What a nanobody needs to grip a DUF6036 domain

One arginine sets the tone of this site: it sits on a loop of the target, a positive charge with greasy neighbors on either side. The target is a DUF6036 domain-containing protein from Verrucomicrobiota, and the binder is a nanobody, numbered sequentially along the chain shown.

Target sequence: MTLIALQHLLRSAAALADDRQFLVLGSAALLASLPELGEAEGLLTSTYDADLCPDPFDELTAVMLDEALGEDRAYFRKHGYHADILRDSILQTLPAGWRGRLVDVPGCPDAHALDPHDLAAVKLLVGRPKDLALVRQLLASGRLDPRILRERTEALDLPVESKPALFVRFDAVAGAGNG

Starting nanobody: QVQLQESGGGLVQAGGSLRLSCAASGGDLDFSAMAWFRQAPGKAREFAAGITYNGIITDYEDSVKGRFTISRDNAKNTMYLQMNSLKPEDTAVYYCAADRGLGFWTARYGGRRIYWGKGTQVTVSS

That arginine is the target's Arg128, next to Val126, Gly127 and Pro129. On one side lies a nonpolar groove that includes Leu86, Ile90, Leu119 and Val122; on another, a helix carries Ser162, Ala165, Leu166 and Arg169. Acidic residues, among them Asp51, Glu59, Asp66, Glu71 and Asp84, are spread over the rest. The starting nanobody lays Phe31 on Arg128 and Pro129, Ile56 on Ala165 and Arg169, and Leu102 on Asp51, Leu86 and Ile90, while its Arg113 pairs with Asp84.

Nothing here was measured: the complexes are predicted structures, and each verdict on binding comes from how well the predicted interface rates. Each trial changes the best design so far, called the incumbent.

1. The first trial combines Thr52→Ser and Ile57→Leu in CDR2 with Arg113→Lys in CDR3. The trio is predicted to bind worse, so the starting design stays the incumbent. There, Thr52 only grazes Leu125 and Val126, Ile57 packs on Leu125, and Arg113 forms a salt bridge with Asp84. The model finds no placement of the variant that can be trusted, so its contacts can't explain the result.

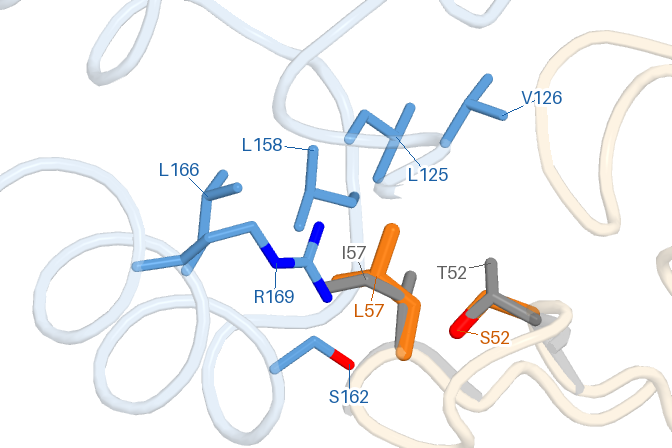
Ile57→Leu and Thr52→Ser, with the variant laid onto the earlier pose: old side chains gray, new ones orange, and target residues, including Leu125, Leu158 and Arg169, blue. Each close-up shows one of several predicted models, with close polar atoms joined by dashes; the text goes by what most predictions agree on, which may be fewer bonds.

2. Two CDR3 mutations come next, Leu102→Phe and Trp105→Tyr. Together they are strongly favored by the calculation, and the pair becomes the incumbent. Leu102 touched Asp51, Leu86 and Ile90; Phe102 keeps all three and adds Leu25, Gly26, Leu94, Leu119 and Val122. Tyr105 packs on Thr93, where Trp105 had no steady contact. Phe31 loses its hold on Arg128 and Pro129, but Tyr53 and Asp30 now pack on Arg128. A likely reason is that the larger aromatic ring at 102 fills the nonpolar groove better.

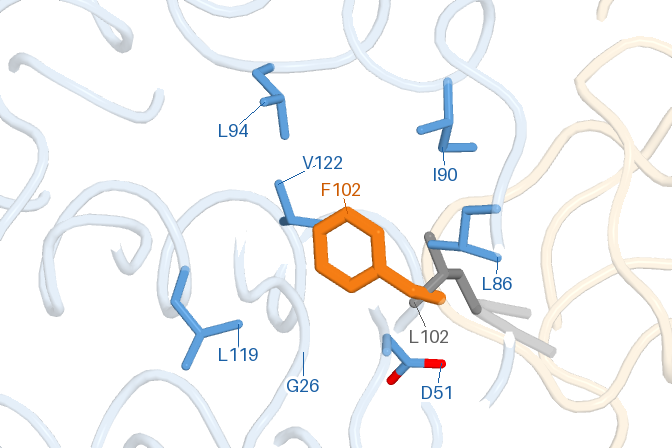
Leu102→Phe beside the target's Asp51, Leu86, Ile90, Leu119 and Val122.

3. This trial changes the end of CDR3: Tyr109→Phe, Arg112→Pro and Arg113→Met. Predicted affinity is about level, and the incumbent stays. Tyr109 had packed on Ser89, and Phe109 has no steady contact. Arg112 gives up a salt bridge with Glu59 and its packing on Asp66, while Pro112 rests on Arg87. Arg113 had only brushed Glu71, and Met113 touches nothing steadily. The contacts alone don't show why these losses cost so little.

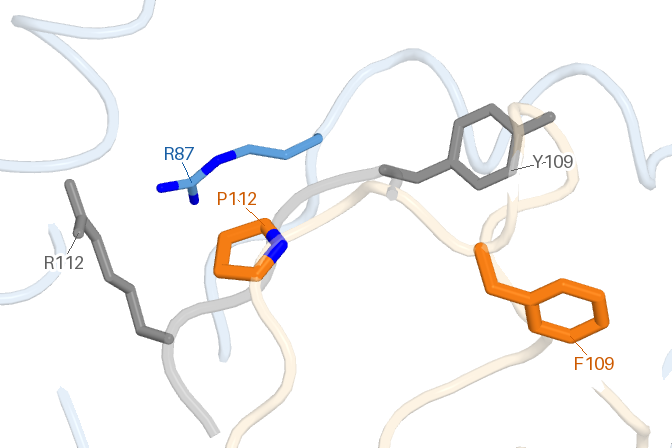
Tyr109→Phe and Arg112→Pro near the target's Arg87, with the old binder laid onto the new pose.

4. Asn54→Ser in CDR2 joins Arg100→Asn and Gly110→Ser in CDR3. The set is predicted to bind better and is carried forward. Asn54 barely met the target; Ser54 hydrogen-bonds through its side chain to the backbone of Leu125 and to Arg169, and backbone to backbone with Val126. At 100, a backbone hydrogen bond to Arg128 gives way to one from the Asn side chain. Residue 110 grazes Arg87 either way. Removing a positive charge beside Arg128 may contribute, but the three mutations aren't separated.

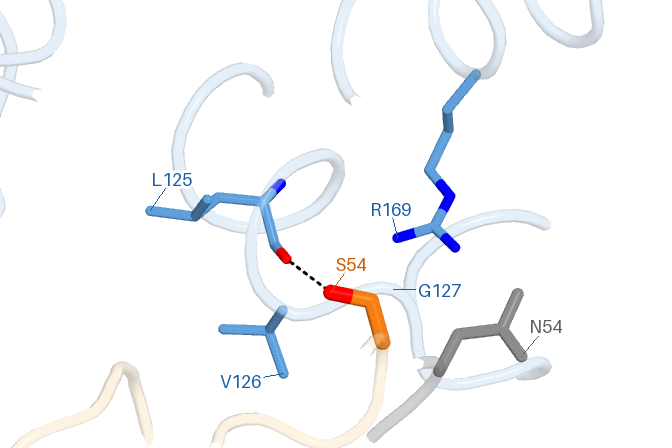
Asn54→Ser beside the target's Leu125, Val126, Gly127 and Arg169.

5. Here Phe31→Arg in CDR1, Thr52→Lys in CDR2 and Arg108→Tyr in CDR3 are tried together. The calculation disfavors the set heavily, and the incumbent stands. Phe31 had lightly touched Arg128, Thr52 had lightly touched Leu125, and Arg108 had no steady contact. The variant's pose is too uncertain to read. One plausible cost is a new positive charge at 31, close to Arg128.

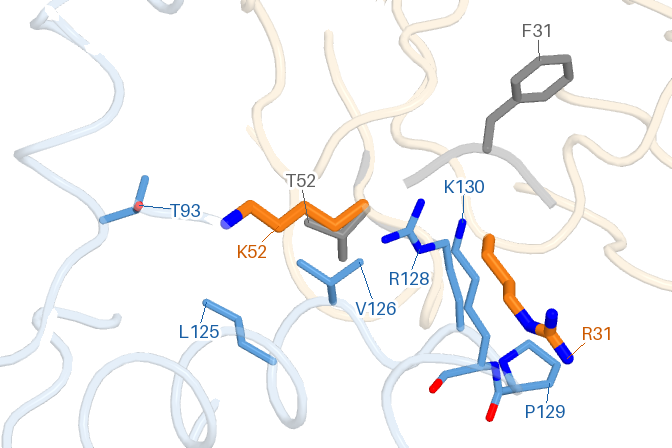
Phe31→Arg and Thr52→Lys, with the variant laid onto the earlier pose, near the target's Leu125, Val126, Arg128, Pro129 and Lys130.

6. Three residues facing Arg128 change at once: Ser32→Gln in CDR1, Tyr53→Ala in CDR2 and Asn100→Glu in CDR3. Predicted affinity is far lower, and the incumbent is kept. Before, Ser32 packed on Arg128, Tyr53 covered Val126 through Pro129, and Asn100 hydrogen-bonded to Arg128. The variant again lacks a dependable pose. Ala53 has no aromatic ring to cover that loop, which probably hurts, though the other two mutations may share the blame.

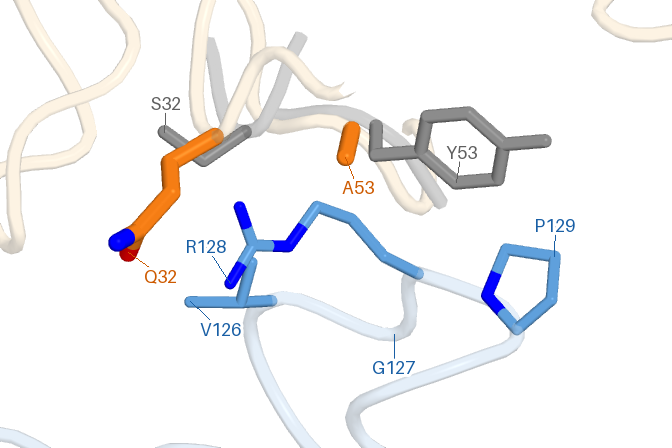
Ser32→Gln and Tyr53→Ala beside the target's Val126, Gly127, Arg128 and Pro129.

7. Asp30→Glu in CDR1 is combined with Phe104→Leu and Tyr109→Gly in CDR3. The variant is expected to bind far worse and is dropped. Yet the changes in contact look small: Glu30 packs on Pro129, where Asp30 had only grazed it and Arg128. Leu104 still brushes Thr93 but leaves Ile90, and Gly109 brushes Arg87 but leaves Ile90. These contacts don't account for so large a drop.

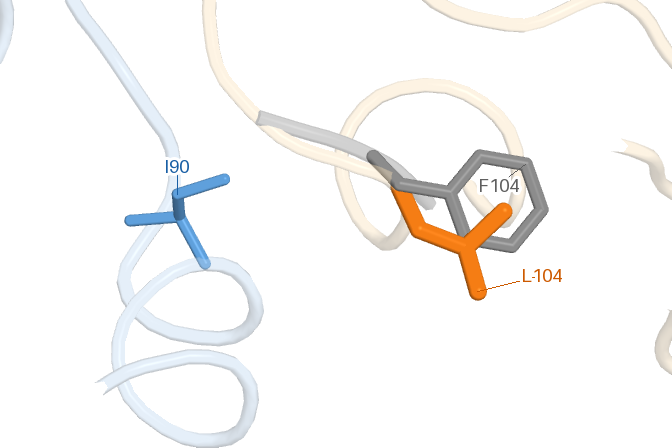
Phe104→Leu near the target's Ile90.

8. Ser32→Tyr in CDR1 is paired with Tyr105→Val in CDR3. This, too, is predicted to bind much worse, leaving the incumbent in place. Ser32 had packed on Arg128 and Tyr105 had touched Ser89 and Thr93 lightly; neither replacement makes a steady contact. Nearby, Asn100 loses its hydrogen bond to Arg128, Tyr53 leaves Val126 and Phe102 leaves Leu94, though Tyr109 gains Arg87. Perhaps position 32 has little room for a bulkier side chain.

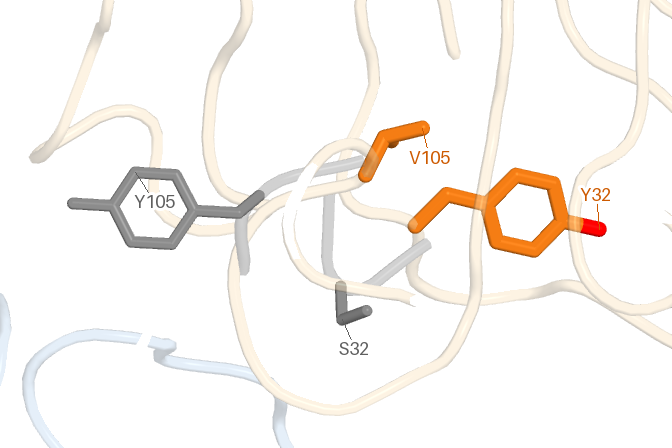
Ser32→Tyr and Tyr105→Val, with the old binder laid onto the new pose; no target residue is close enough to be drawn.

9. This trial makes Leu29→Thr in CDR1, Ile57→Leu in CDR2 and Gly101→Gln in CDR3. The calculation favors the combination, which becomes the incumbent. Residue 29 has no steady contact before or after. Leu57 keeps Leu158 and gains Pro159, but gives up Leu125. Gly101 only grazed Arg128; the Gln101 side chain hydrogen-bonds to Asp84 and to the backbone of Ile85, and packs on Asp84 and Leu86. Arg112 also regains its salt bridge with Glu59 and packs on Phe57 and Ala62, while Phe102 leaves Ile90. The polar side chain at 101 probably helps, since glycine has none to offer.

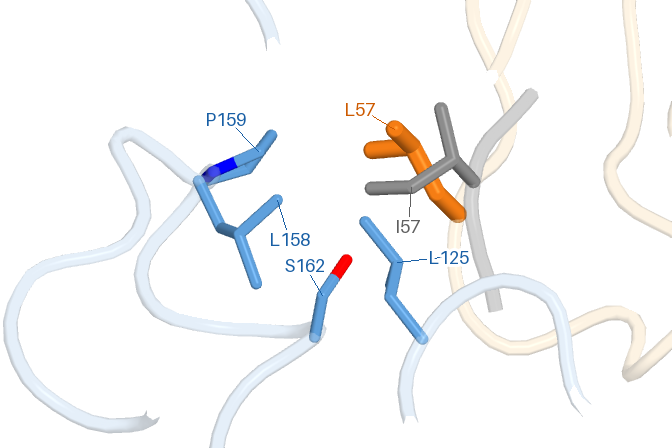
Ile57→Leu beside the target's Leu125, Leu158, Pro159 and Ser162.

10. Two CDR2 residues are trimmed: Tyr53→Ser and Ile56→Val. The pair is predicted to bind far worse, so it isn't carried forward. Ser53 keeps Arg128 but loses Val126, Gly127 and Pro129. Val56 keeps its backbone hydrogen bond to Ser162 and its packing on Leu125, Ala165 and Leu166, but no longer packs on Ser162 or Arg169. Less side-chain surface at both positions is a reasonable explanation, and the trial can't say which matters more.

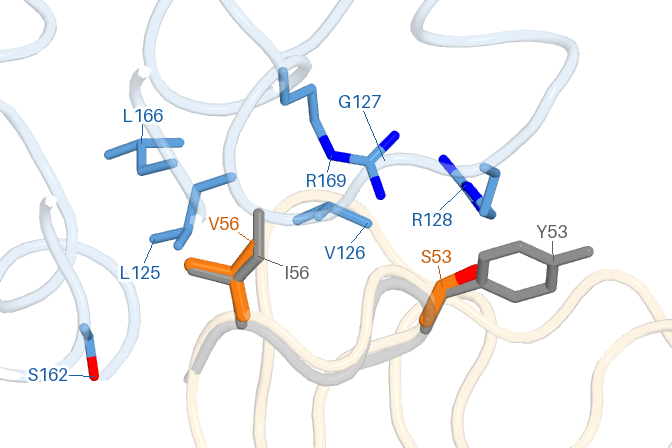
Tyr53→Ser and Ile56→Val beside target residues including Leu125, Val126, Arg128, Leu166 and Arg169.

11. Three acidic residues enter CDR3: Tyr109→Glu, Gly111→Asp and Arg112→Asp. The calculation sees no real difference, and the incumbent remains. Tyr109 loses its packing on Ser89 and Gln92 and its hydrogen bond to Gln92, and Gly111 loses a backbone hydrogen bond to Arg87. Arg112 had salt bridges with Glu59 and Asp66; Asp112 forms one with Arg87 instead. That new pairing of opposite charges may offset some of the losses.

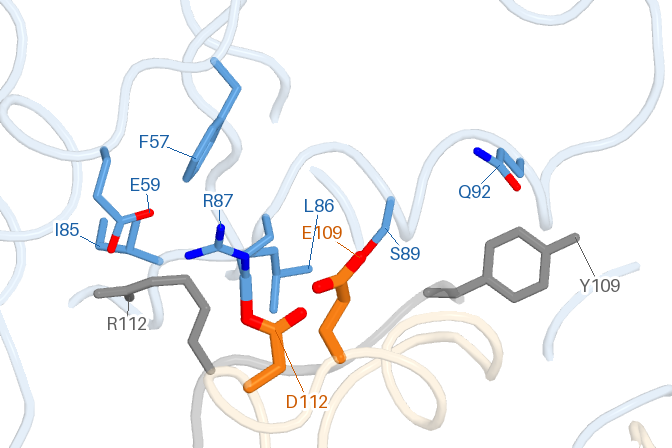
Tyr109→Glu and Arg112→Asp beside target residues including Glu59, Ile85, Arg87, Ser89 and Gln92.

12. Phe102→Arg and Tyr109→Val are both in CDR3. Predicted affinity falls sharply, and the incumbent holds. Phe102 had filled the groove from Leu25 to Val122; Arg102 only grazes Tyr48, Asp49, Asp51 and Arg128, and the whole pose shifts. Val109 makes no steady contact. A charged side chain is likely a poor match for a mostly nonpolar groove.

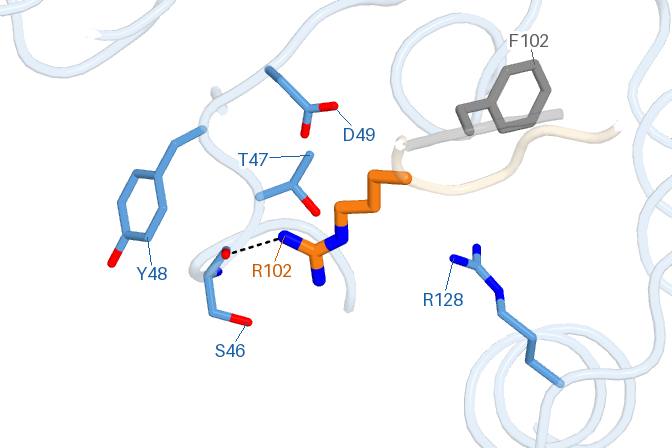
Phe102→Arg near the target's Tyr48, Asp49 and Arg128, with the old binder laid onto the new pose.

13. Ile56→Ser and Leu57→Asn in CDR2 are tried with Tyr109→Trp in CDR3. The outcome is a large predicted loss, and the variant is set aside. Ser56 keeps the backbone hydrogen bond to Ser162 and adds one to Arg169, but its packing is gone. Asn57 only skims the surface around Leu158, and Trp109 has no steady contact. Arg112 also loses its salt bridge with Glu59. Polar side chains probably can't replace the greasy contacts that Ile56 and Leu57 made.

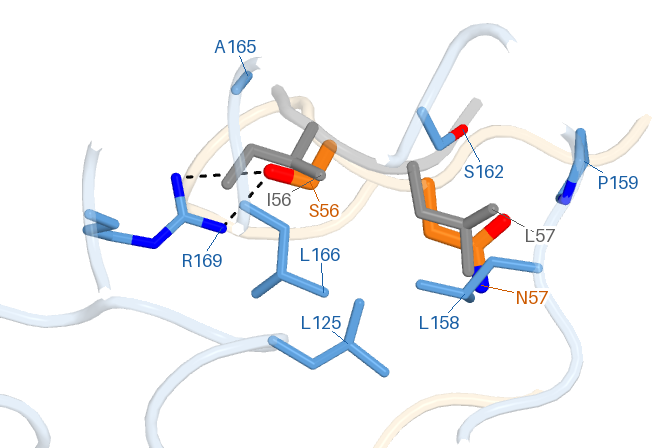
Ile56→Ser and Leu57→Asn beside target residues including Leu125, Leu158, Ser162, Leu166 and Arg169.

14. CDR3 takes Asn100→Asp, Gln101→Gly and Arg112→Ser. The set is expected to hurt binding, and the incumbent stays. Asp100 does gain a salt bridge with Arg128. But Gly101 loses the hydrogen bonds to Asp84 and the Ile85 backbone, and Ser112 only grazes Asp66 and Glu71 where Arg112 had salt bridges with Glu59 and Asp66. The lost polar and charged contacts may outweigh the gained one.

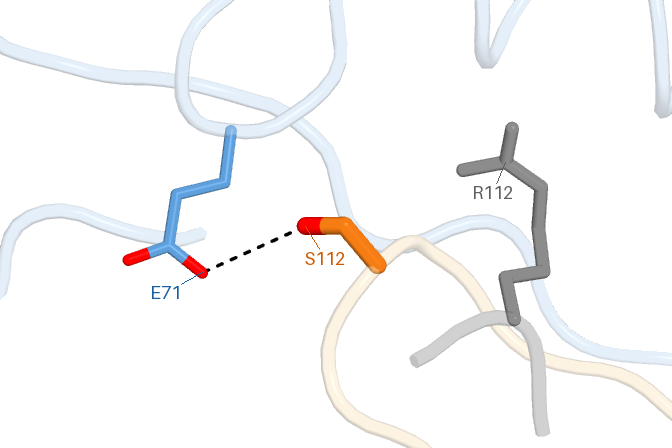
Arg112→Ser near the target's Glu71, with the old binder laid onto the new pose.

15. All three mutations fall in CDR2: Tyr53→Asn, Ile56→Leu and Leu57→Phe. The trio is strongly disfavored by the calculation and goes no further. Asn53 keeps Val126 and Arg128 but loses Gly127 and Pro129. Leu56 keeps its backbone hydrogen bond to Ser162, yet packs only on Leu166. Phe57 reaches Leu125 and Leu158 but leaves Pro159. Leucine is as greasy as isoleucine, so shape may matter at 56 as well as polarity.

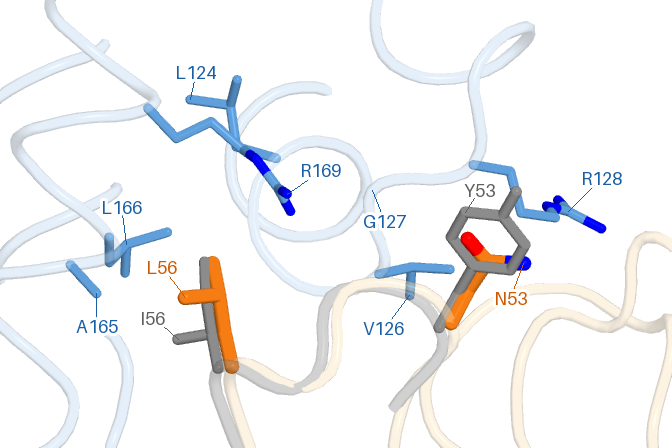
Tyr53→Asn and Ile56→Leu beside target residues including Val126, Arg128, Ala165, Leu166 and Arg169.

16. Asn100→Asp returns, now with Phe102→Leu. Binding is predicted to be far weaker, and the incumbent is unchanged. Asp100 meets Arg128 through a backbone hydrogen bond rather than a side-chain one. Leu102 packs on Ile90 alone, losing the rest of the groove. The smaller, non-aromatic side chain probably leaves that groove underfilled.

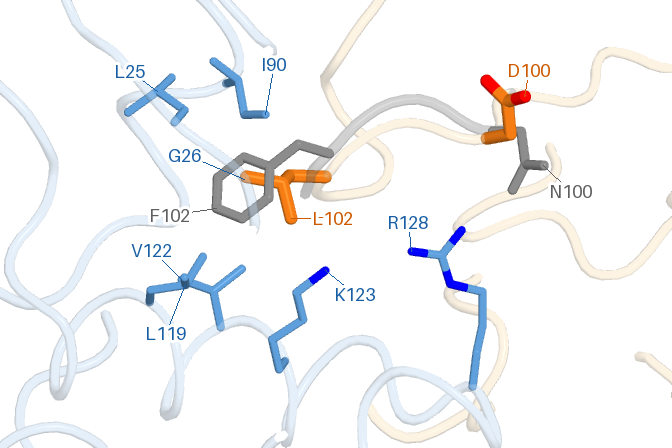
Asn100→Asp and Phe102→Leu beside target residues including Leu25, Ile90, Leu119, Val122 and Arg128.

17. Ser54→Gly in CDR2 joins Phe102→Leu and Gly103→Leu in CDR3. The prediction is again much worse, and the incumbent survives. Gly54 keeps the backbone pairing with Val126 but has no side chain to bond with the backbone of Leu125. Leu102 packs on Ile90 and Val126, and Leu103 on Ile90. The pose shifts, and Tyr53 leaves Val126. Added grease at 103 doesn't appear to make up for the missing ring at 102.

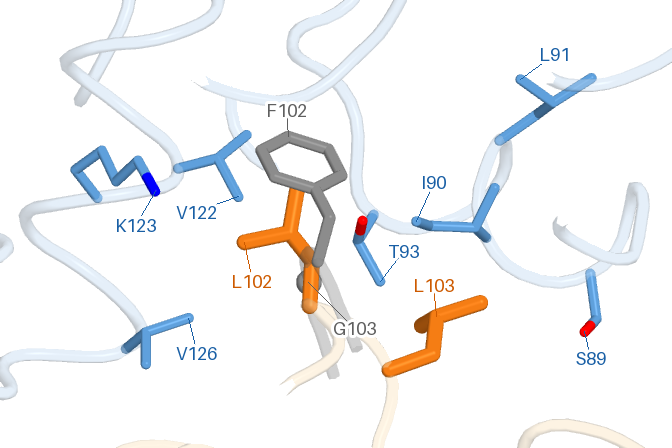
Phe102→Leu and Gly103→Leu beside target residues including Ile90, Thr93, Val122 and Val126.

18. The last trial makes Gln101→Arg, Phe102→Met and Tyr109→Asn in CDR3. It is predicted to bind worse, so the incumbent is retained. Arg101 still packs on Asp84 and Leu86 but loses the hydrogen bonds Gln101 made. Met102 packs only on Val122, and Asn109 swaps Ser89 and Gln92 for Arg87. Methionine is greasy but has no aromatic ring, which may be why it holds so little of the groove.

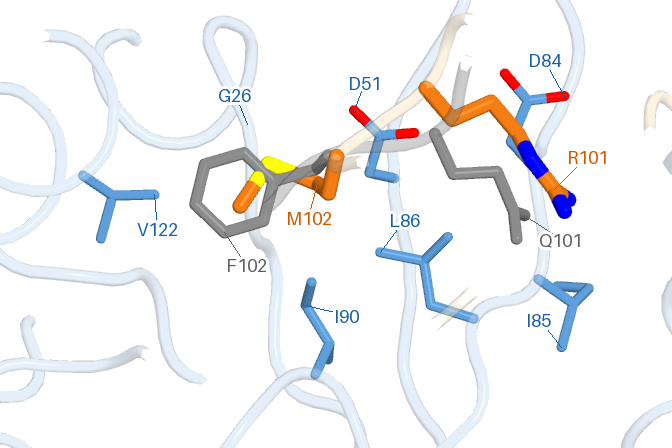
Gln101→Arg and Phe102→Met beside target residues including Asp51, Asp84, Ile85, Leu86 and Val122.

The best design overall is therefore the one adopted in trial 9, and its predicted binding is far better than the starting nanobody's.

Final nanobody: QVQLQESGGGLVQAGGSLRLSCAASGGDTDFSAMAWFRQAPGKAREFAAGITYSGILTDYEDSVKGRFTISRDNAKNTMYLQMNSLKPEDTAVYYCAADNQFGFYTARYSGRRIYWGKGTQVTVSS

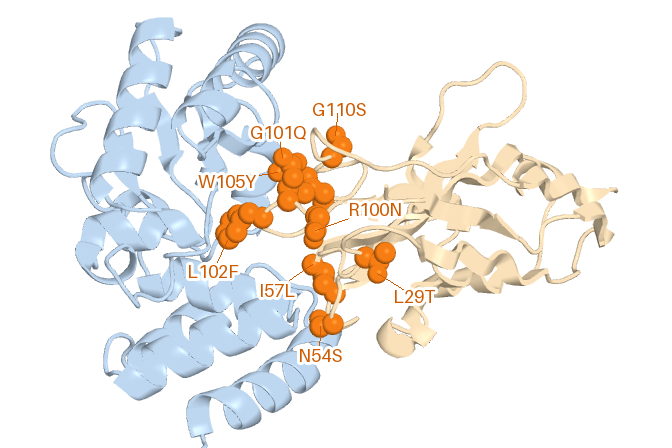
The whole final complex, with the target pale blue, the binder pale orange, and the side chains that differ from the start shown as orange spheres.

What the predictions favor is a binder that fills the greasy surfaces and meets the polar groups around them. Phenylalanine at 102 has the clearest support: leucine, methionine and arginine there all came with lower predicted affinity and a smaller share of the groove, though always alongside other mutations. Tyrosine at 53 suits the loop around Arg128, and alanine, serine and asparagine all appeared in much weaker sets. Position 56 seems to want isoleucine, since valine, leucine and serine each accompanied large losses. Leucine works at 57 in the final design, but it also appeared in the weaker first trial, so its own effect is unclear.

Among the polar positions, a small serine at 32 and at 54, asparagine at 100 and glutamine at 101 look like the safest choices. An acid at 100 may seem a natural partner for Arg128, yet no set containing one was predicted to improve. The evidence is looser at 109 and 112, where some replacements left the prediction level, so their contacts may be less critical than they look. The things to avoid are charge or a smaller side chain in the groove at 102, lost aromatic cover at 53, polar residues at 56 and 57, and added positive charge near Arg128.